A minibinder against a KTSC domain-containing protein

The starting design was a helical minibinder of 80 residues that sat with its fourth helix against a short helix and the neighboring loops of the target, a KTSC domain-containing protein from Acetobacteraceae. All structures and binding changes described here were predicted by a computational model, and none was observed experimentally.

Target sequence: MIPLHPDRWTVTVMMACIIGSILMGHPSPARAQEEQAAQSVWCSITDGNSGQLFISDPMRLPQASRMRVFAYGGRFARTVNMRYGVHYALEGNYCFAFPSPRRAAIAHADLIARMADRNFQIVTVGIF

Starting binder sequence: MIFESKEMQKIFDLIVEDGSASANRIVRLLSKLSEEDRQEVISEVREYYSKGGSDEELEGVENLLKFIARKLKEIEEAAQ

This is the structural model for those sequences.
């Protein structure tokens, strides 16, 4: 009844990996191999006149340099302008890069909650 | 090093360095230079990216430089 091949195959492979991974318990030097943290970026524009927060979802953006973040800011503003008939400058400081998806998600949710508490309309805008 | 002035070199390095200095801090540092020195730093930033920047980086640097220009104008107008 249950598809046996995927489950059984997967369990067999996992058992072999577990046996072979015994030697991998060695502690790496802390921070010596510095894993590049996955960067995450989201953008927002707050409009006090309309009571709207335009905000993108966080998206993973490896190697998000300042210049790439500013490029995405212009794309975000262009999308908002075209979709909602407004005229934000494309060269705004709209996007925020975070060293991890967790930090990006926390800051994103915090901004939404604070602006919702002020009765702003939260408008999600996709640009990624 | 591109600049003999340590301050100009510091600002240039902050602009091209990933991630550490905010754009507003860069504006404030540039506002302390003469107009000629500011334009020299900006010119070298453009040249740096023109030689090896990706298409996204070229787009981003122009947006950053326009943001800086607008903010410097606002600072000058507020000082009147």
């Amino acid at each position: 009844m249950i598809p046996l091949h995927p489950d059984r195959w997967t369990v067999t492979v996992m058992m072999a990996c577990i046996i072979g991974s015994i030697l991998m318990g060695h502690p790496s030097p802390a921070r010596a191999q510095e894993e590049q943290a996955a960067q995450s970026v989201w953008c927002s524009i707050t409009d006090g006149n309309s009571g709207q927060l335009f905000i993108s979802d966080p998206m993973r953006l490896p190697q998000a340099s300042r210049m790439r973040v500013f490029a995405y800011g212009g794309r975000f503003a262009r999308t908002v302008n075209m979709r909602y008939g407004v005229h934000y400058a494309l060269e705004g400081n709209y996007c925020f890069a975070f060293p991890s998806p967790r930090r990006a998600a926390i800051a994103h949710a915090d901004l939404i909650a604070r602006m919702a508490d002020r009765n702003f309309q939260i408008v999600t805008v996709g640009i990624f | 090093m591109i600049f003999e002035s340590k301050e100009m070199q510091k600002i240039f390095d902050l602009i091209v360095e990933d991630g550490s200095a905010s754009a507003n801090r860069i504006v404030r540092l540039l506002s302390k230079l003469s107009e000629e020195d500011r334009q020299e730093v900006i010119s070298e930033v453009r040249e740096y990216y023109s030689k090896g920047g990706s298409d996204e980086e070229l787009e981003g640097v122009e947006n950053l430089l326009k943001f800086i220009a607008r903010k410097l104008k606002e600072i000058e107008e507020a000082a009147q």

At one end of that fourth helix, the binder's Glu56 and Glu59 faced the target's Arg68 and Arg75. In the middle, binder Val61, Leu64 and Phe67 covered a hydrophobic patch formed by target Met67 and Phe70. At the other end, binder Lys66 and Arg70 reached Glu91 in a target loop. Off to the side, the backbone of binder Leu14 and Ala21 hydrogen-bonded to target Arg66. Each step was made from the running best, initially this design, and compared with it.

1. The first replacement was Phe67 to Ile, removing a ring that lay against the target's Phe70, Glu91, Gly92 and Asn93. The variant was a far poorer predicted binder, and the model could not place it reliably. A shorter, branched side chain probably could not cover the same surface.

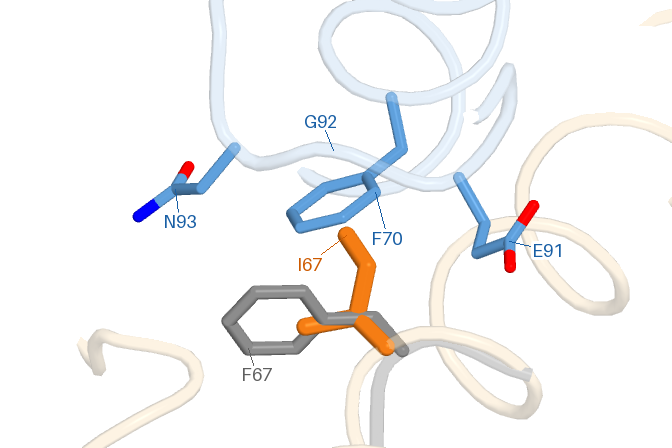
Phe67 to Ile is overlaid on the earlier pose, with the old side chain gray, the new one orange, and target Phe70, Glu91, Gly92 and Asn93 blue. Each close-up shows one of several predicted models, with close polar atoms joined by dashes; a bond that most other predictions lack is treated as absent in the text.

2. This step combined Ser20 to Trp with Glu59 to Gln. Ser20, in a loop, grazed target Arg66, while Glu59 rested on target Ala71 and formed a salt bridge with Arg75. The calculation strongly disfavored the pair and found no convincing bound arrangement. Either the added bulk or the lost charge could have been responsible.

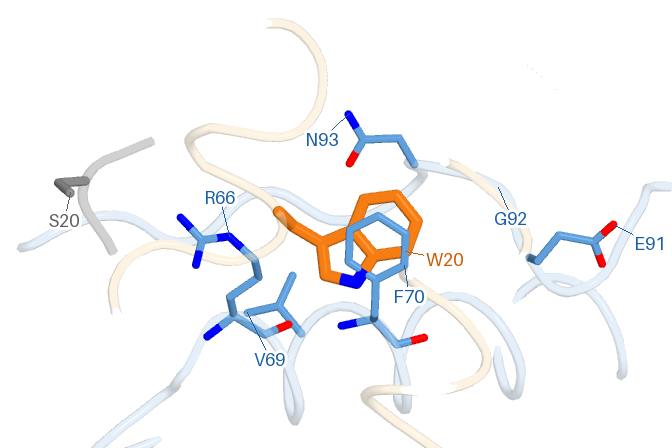
Ser20 to Trp is superimposed on the earlier pose near target Arg66, Val69 and Phe70.

3. Next came Glu56 to His and Val61 to Ile. Glu56 paired with target Arg68 and Arg75 and hydrogen-bonded to Tyr72, and Val61 touched target Met67. By the model, this variant was much less likely to bind. Its position was uncertain. Losing an acid beside two arginines was a plausible cause, though the replacements were not tested separately.

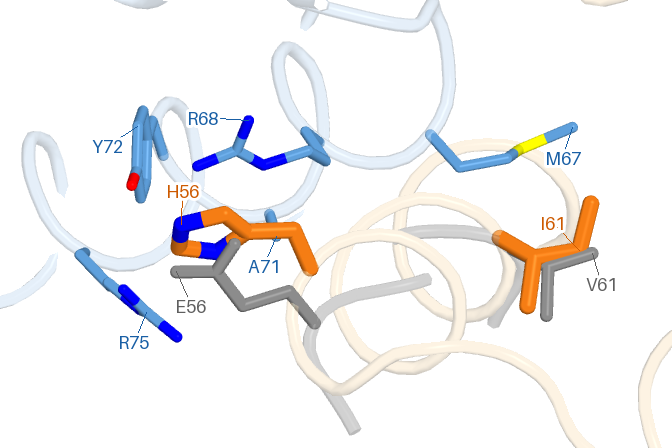
Glu56 to His and Val61 to Ile are laid onto the earlier pose beside target Met67, Arg68, Tyr72 and Arg75.

4. Ile15 to Glu changed a first-helix residue that only brushed the target's Arg66 and Met67. The result was expected to be a much weaker binder, and no dependable complex emerged. Such light contacts did not explain the loss; the isoleucine may have supported the binder's own fold.

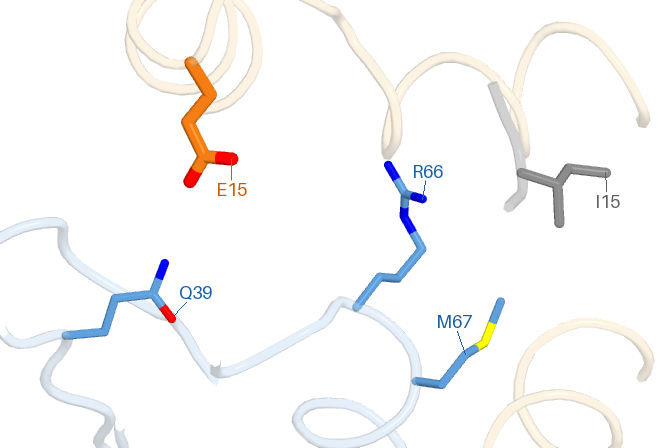
Ile15 to Glu appears on the earlier pose with target Gln39, Arg66 and Met67.

5. Phe67 to Arg put a positive charge where the ring had met target Phe70 and the loop from Glu91 to Asn93. This was predicted to destabilize the complex severely, leaving the docking unresolved. As with isoleucine, the likely problem was the loss of flat, nonpolar packing, for which a charge near Glu91 apparently could not compensate.

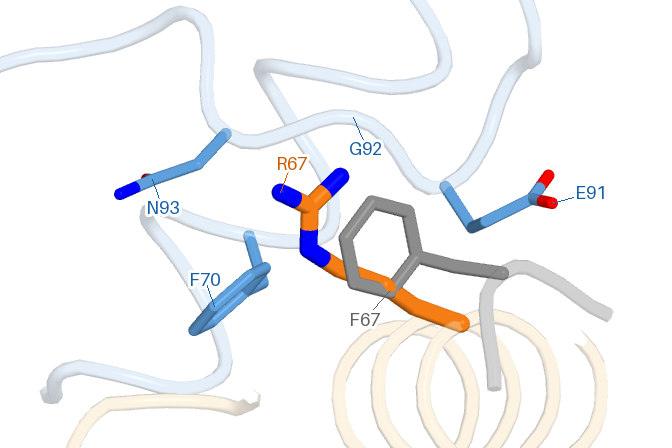
Phe67 to Arg is shown with target Phe70, Glu91, Gly92 and Asn93.

6. Glu59 to Tyr was paired with Arg70 to Val. Glu59 had a salt bridge to target Arg75, and Arg70 held target Glu91 by both its charge and its backbone. The combination was heavily disfavored by the calculation. Tyr59 lay on target Ala71 and Gly74, while Val70 scarcely reached Glu91. Removing polar anchors from both ends of the interface probably outweighed the new packing.

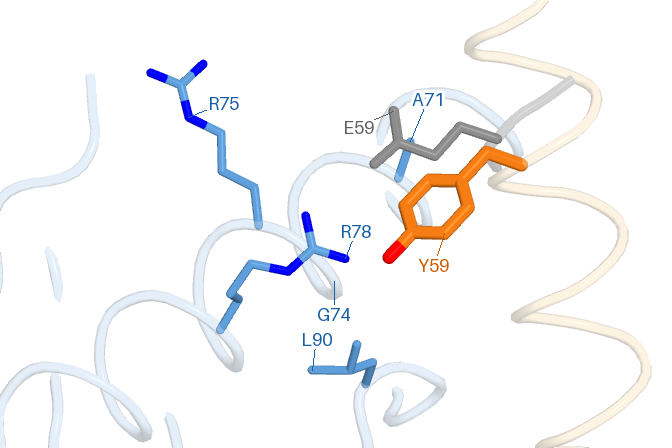
Glu59 to Tyr is shown among target Ala71, Gly74, Arg75, Arg78 and Leu90.

7. Gly60 to Trp added a large side chain where the fourth helix skimmed the target's Met67, Phe70 and Ala71. The model judged binding far less likely and offered no trustworthy placement. Presumably the two helices approached too closely here to admit an indole ring.

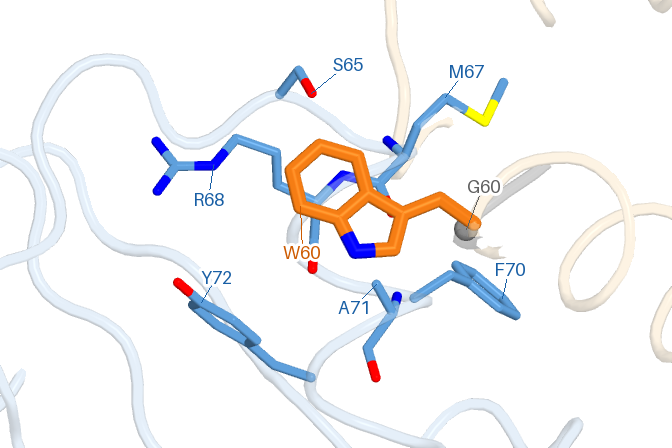
Gly60 to Trp is overlaid on the earlier pose near target Met67, Phe70 and Ala71.

8. Glu56 to Pro replaced the acid that engaged target Arg68, Tyr72 and Arg75. A much poorer predicted binder resulted. Proline made only glancing contact with target Met67, Arg68 and Ala71. The missing salt bridges were the likely cost, perhaps compounded by proline's constraint on the backbone.

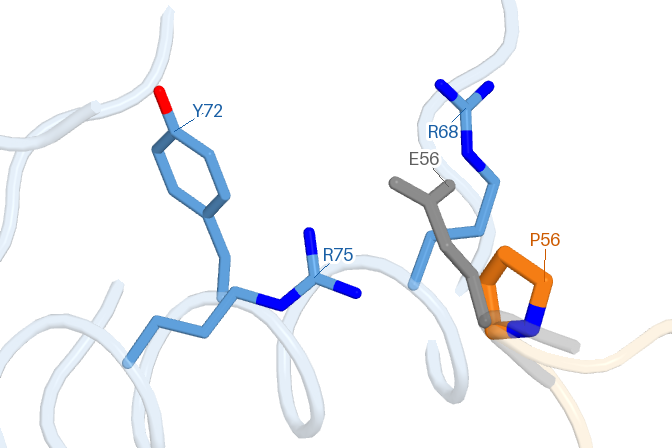
Glu56 to Pro is drawn with target Arg68, Tyr72 and Arg75.

9. Arg70 to His altered the residue that formed a salt bridge with target Glu91 and hydrogen-bonded to its backbone. This variant was expected to be a weaker binder. Histidine kept no consistent contact with the target, probably because it was shorter and mostly uncharged.

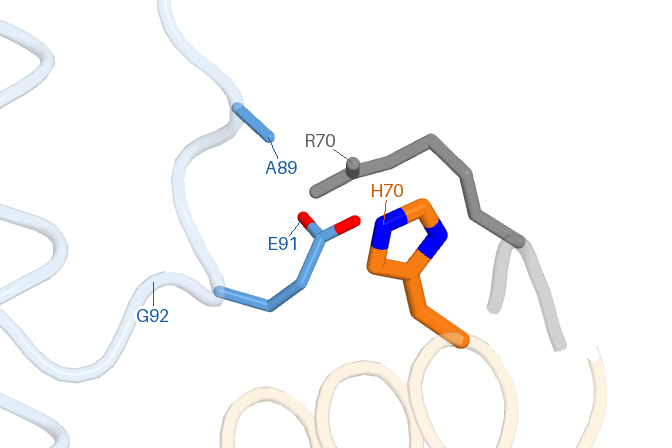
Arg70 to His is shown beside target Ala89, Glu91 and Gly92.

10. Glu59 to Leu placed a hydrocarbon where the acid had met target Ala71 and Arg75. The calculation disfavored it. Leucine still rested on Ala71 but could not pair with Arg75, and binder Glu56 lost its bridge to that arginine too. A new hydrogen bond from binder Asp18 to the backbone of target Arg66 seemingly did not make up the difference.

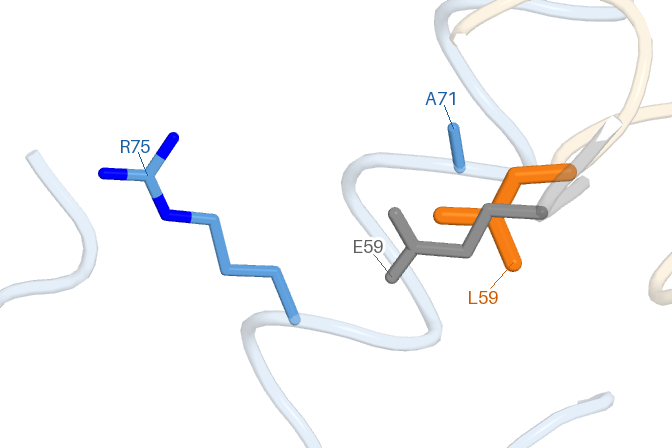
Glu59 to Leu is drawn with target Ala71 and Arg75.

11. Lys66 to Gly, made with the starting design still the running best, removed a side chain that leaned on target Glu91. The replacement was predicted to stabilize the complex greatly, and the variant became the running best. Glycine hardly touched Glu91, which also lost its packing with binder Phe67 and its salt bridge with binder Arg70. These losses did not explain the gain, although removing the lysine may have relieved crowding against the target loop.

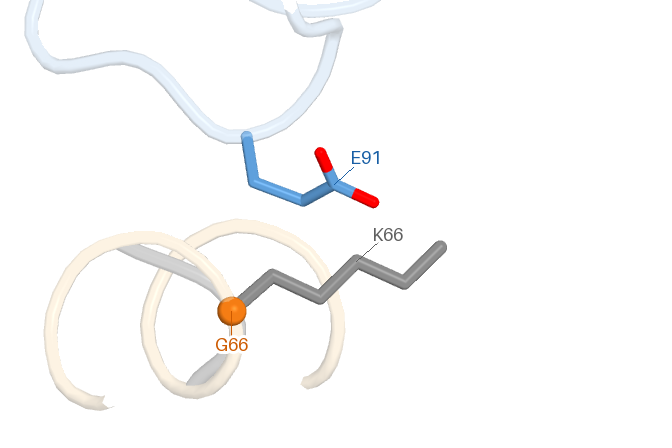
Lys66 to Gly is shown at target Glu91, with the old binder laid onto the new pose.

12. With Gly66 carried forward, Glu56 to Tyr replaced the acid that bridged target Arg68 and Arg75 and touched Tyr72. The variant was a poorer predicted binder. Tyrosine lay against all three and hydrogen-bonded to Arg75, suggesting that neutral contacts were worth less here than a negative charge.

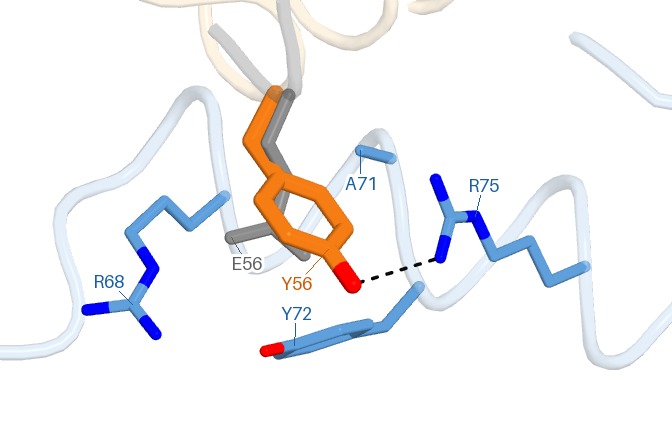
Glu56 to Tyr appears among target Arg68, Ala71, Tyr72 and Arg75.

13. This step joined Gly60 to His with Phe67 to Met. The glycine sat lightly against target Met67, Phe70 and Ala71, and the ring covered target Phe70, Gly92 and Asn93. Together the replacements were predicted to destabilize the complex sharply, and the binder had no well-defined position. Crowding at 60 and loss of the ring at 67 both fitted earlier steps, but their shares could not be separated.

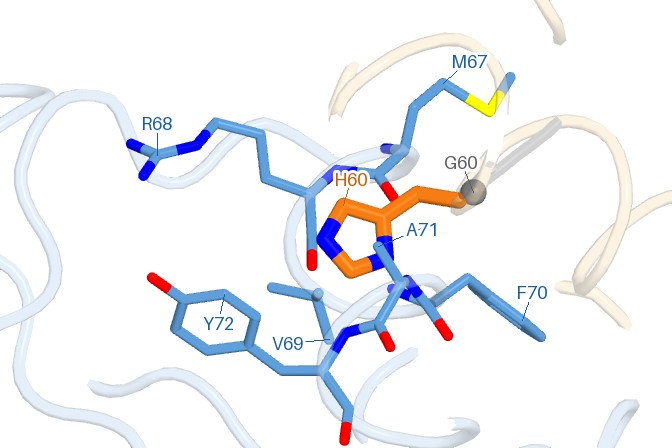
Gly60 to His is superimposed on the earlier pose along target residues Met67 through Tyr72.

14. Arg70 to Lys exchanged one basic residue for another, at a position that hydrogen-bonded to the backbone of target Glu91. Predicted binding was about the same, so arginine stayed. Lysine formed a salt bridge with Glu91 instead. Taken with the histidine result, this suggested that a long, positive side chain mattered more than the particular bond it made.

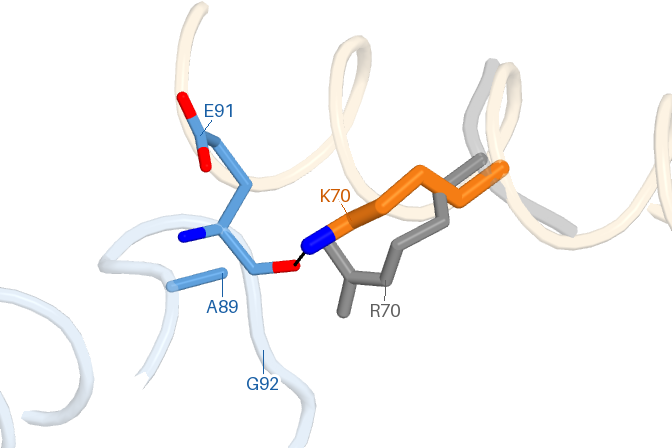
Arg70 to Lys is shown beside target Ala89, Glu91 and Gly92.

15. Glu56 to Asp shortened the acid that contacted target Arg68, Tyr72 and Arg75. The calculation neither favored nor disfavored it, and glutamate was retained. Aspartate gave up the Tyr72 contact but kept both salt bridges, again pointing to charge as the main requirement.

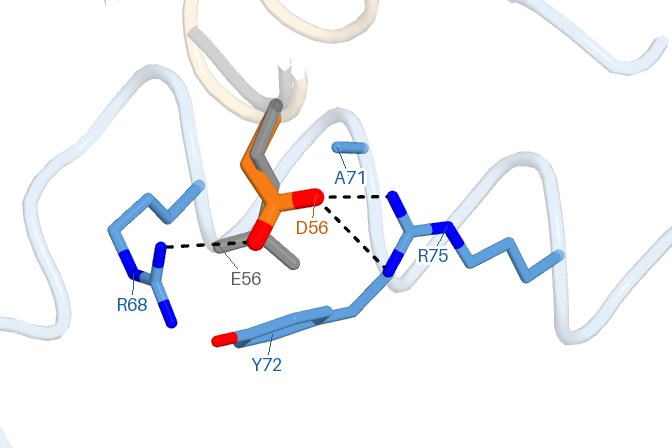
Glu56 to Asp is drawn with target Arg68, Ala71, Tyr72 and Arg75.

16. Gly19 to Lys added a side chain at a loop position that just grazed target Arg66. By the model, the variant was about as likely to bind as the running best, and it was not adopted. The lysine found no lasting partner on the target and may simply have faced solvent.

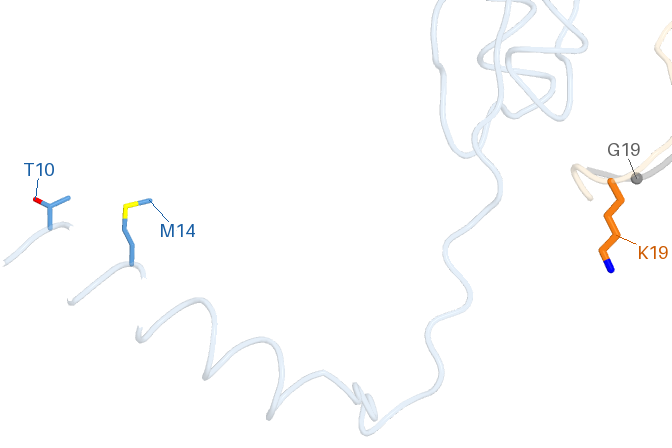
Gly19 to Lys is shown with target Thr10 and Met14.

17. Leu14 to Ile came with Tyr49 to Phe. The backbone of Leu14 hydrogen-bonded to target Arg66, while Tyr49, in the third helix, touched target Met67. The variant was expected to bind about equally well, and the running best stood. Both contacts survived, and binder Ile26 now met Arg66. Plausibly, neither contact depended on leucine's exact shape or tyrosine's hydroxyl.

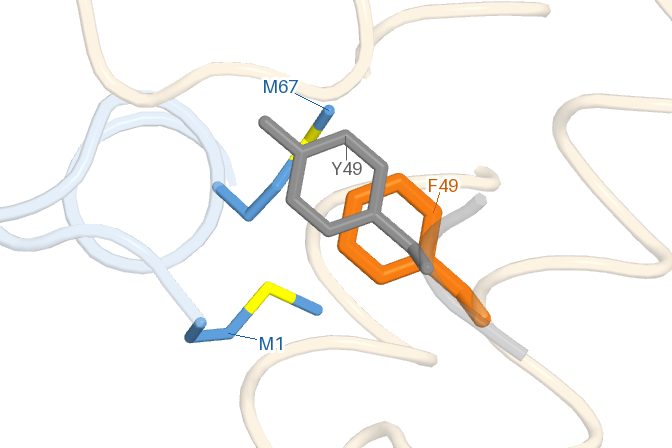
Tyr49 to Phe appears with target Met1 and Met67.

18. Val61 to Leu and Leu64 to Phe enlarged two fourth-helix residues. Both had touched target Met67, and Leu64 had also met target Phe70. The pair gave a better predicted binder, which became the running best. Leu61 stayed on Met67, while Phe64 kept both of its partners and extended to target Arg66. Fuller coverage of the hydrophobic patch probably helped, though neither replacement could be credited alone.

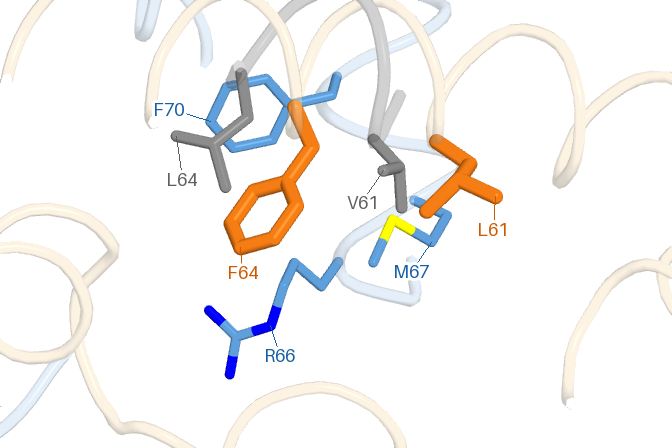
Val61 to Leu and Leu64 to Phe are shown against target Arg66, Met67 and Phe70.

19. Asp18 to Leu was combined with Phe64 to Met. Asp18, in a loop, had brushed target Glu35, and Phe64 had lain against target Arg66, Met67 and Phe70. This variant was expected to be a weaker binder and was set aside. Met64 kept the same partners, Leu18 reached target Ser65, and binder Ile26 touched Arg66, so the contacts did not account for the decline. Losing either the rigid ring or the loop's acid might have mattered.

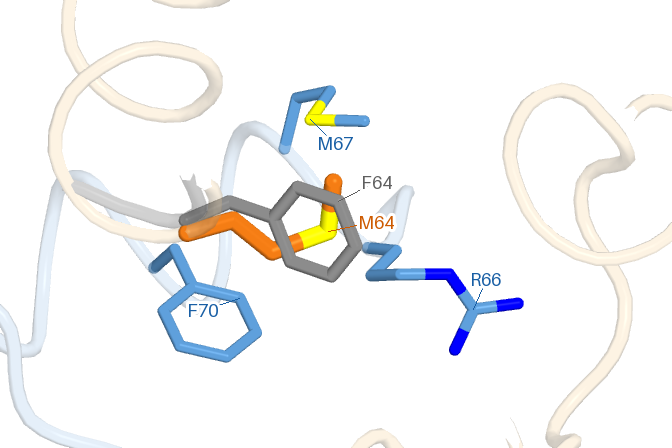
Phe64 to Met is drawn with target Arg66, Met67 and Phe70.

The best design overall came from step 18 and carried Lys66 to Gly, Val61 to Leu and Leu64 to Phe. It was a far better predicted binder than the starting design, and its interface was modelled with confidence.

Final binder sequence: MIFESKEMQKIFDLIVEDGSASANRIVRLLSKLSEEDRQEVISEVREYYSKGGSDEELEGLENFLGFIARKLKEIEEAAQ

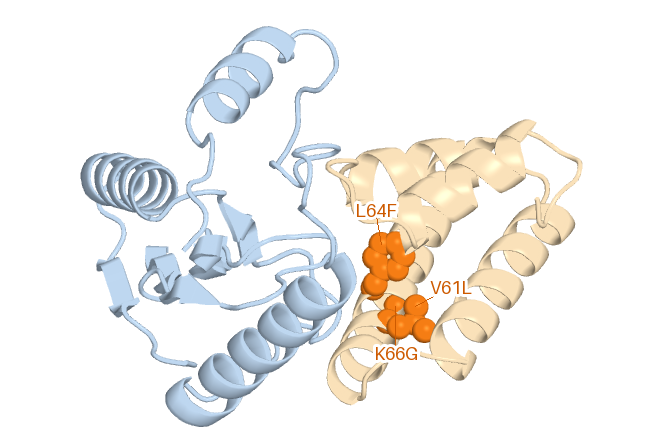
The whole final complex is shown with the target pale blue, the binder pale orange, and the side chains that differ from the start as orange spheres.

Taken together, the predictions favored a helix with a hydrophobic middle and charged anchors at its ends. Over the target's Met67 and Phe70, they preferred binder Leu61 and Phe64 as a pair, along with phenylalanine at 67, where isoleucine and arginine were both strongly disfavored. Facing target Arg68 and Arg75, they favored acids on the binder: glutamate or aspartate at 56, and glutamate at 59. Facing target Glu91, they favored a long basic side chain, arginine or lysine, at binder position 70. The best model also kept hydrogen bonds from the binder's backbone to target Arg66, and from binder Asn63 to the backbone of target Phe70.

The predictions also favored leaving room. Glycine in place of lysine at binder position 66 gave the largest computed gain, and both variants with bulk at 60 fared very poorly. The changes to avoid, by the model, were filling that close approach, neutralizing the acids, removing the ring at 67, shortening the basic residue at 70, and putting an acid in place of Ile15.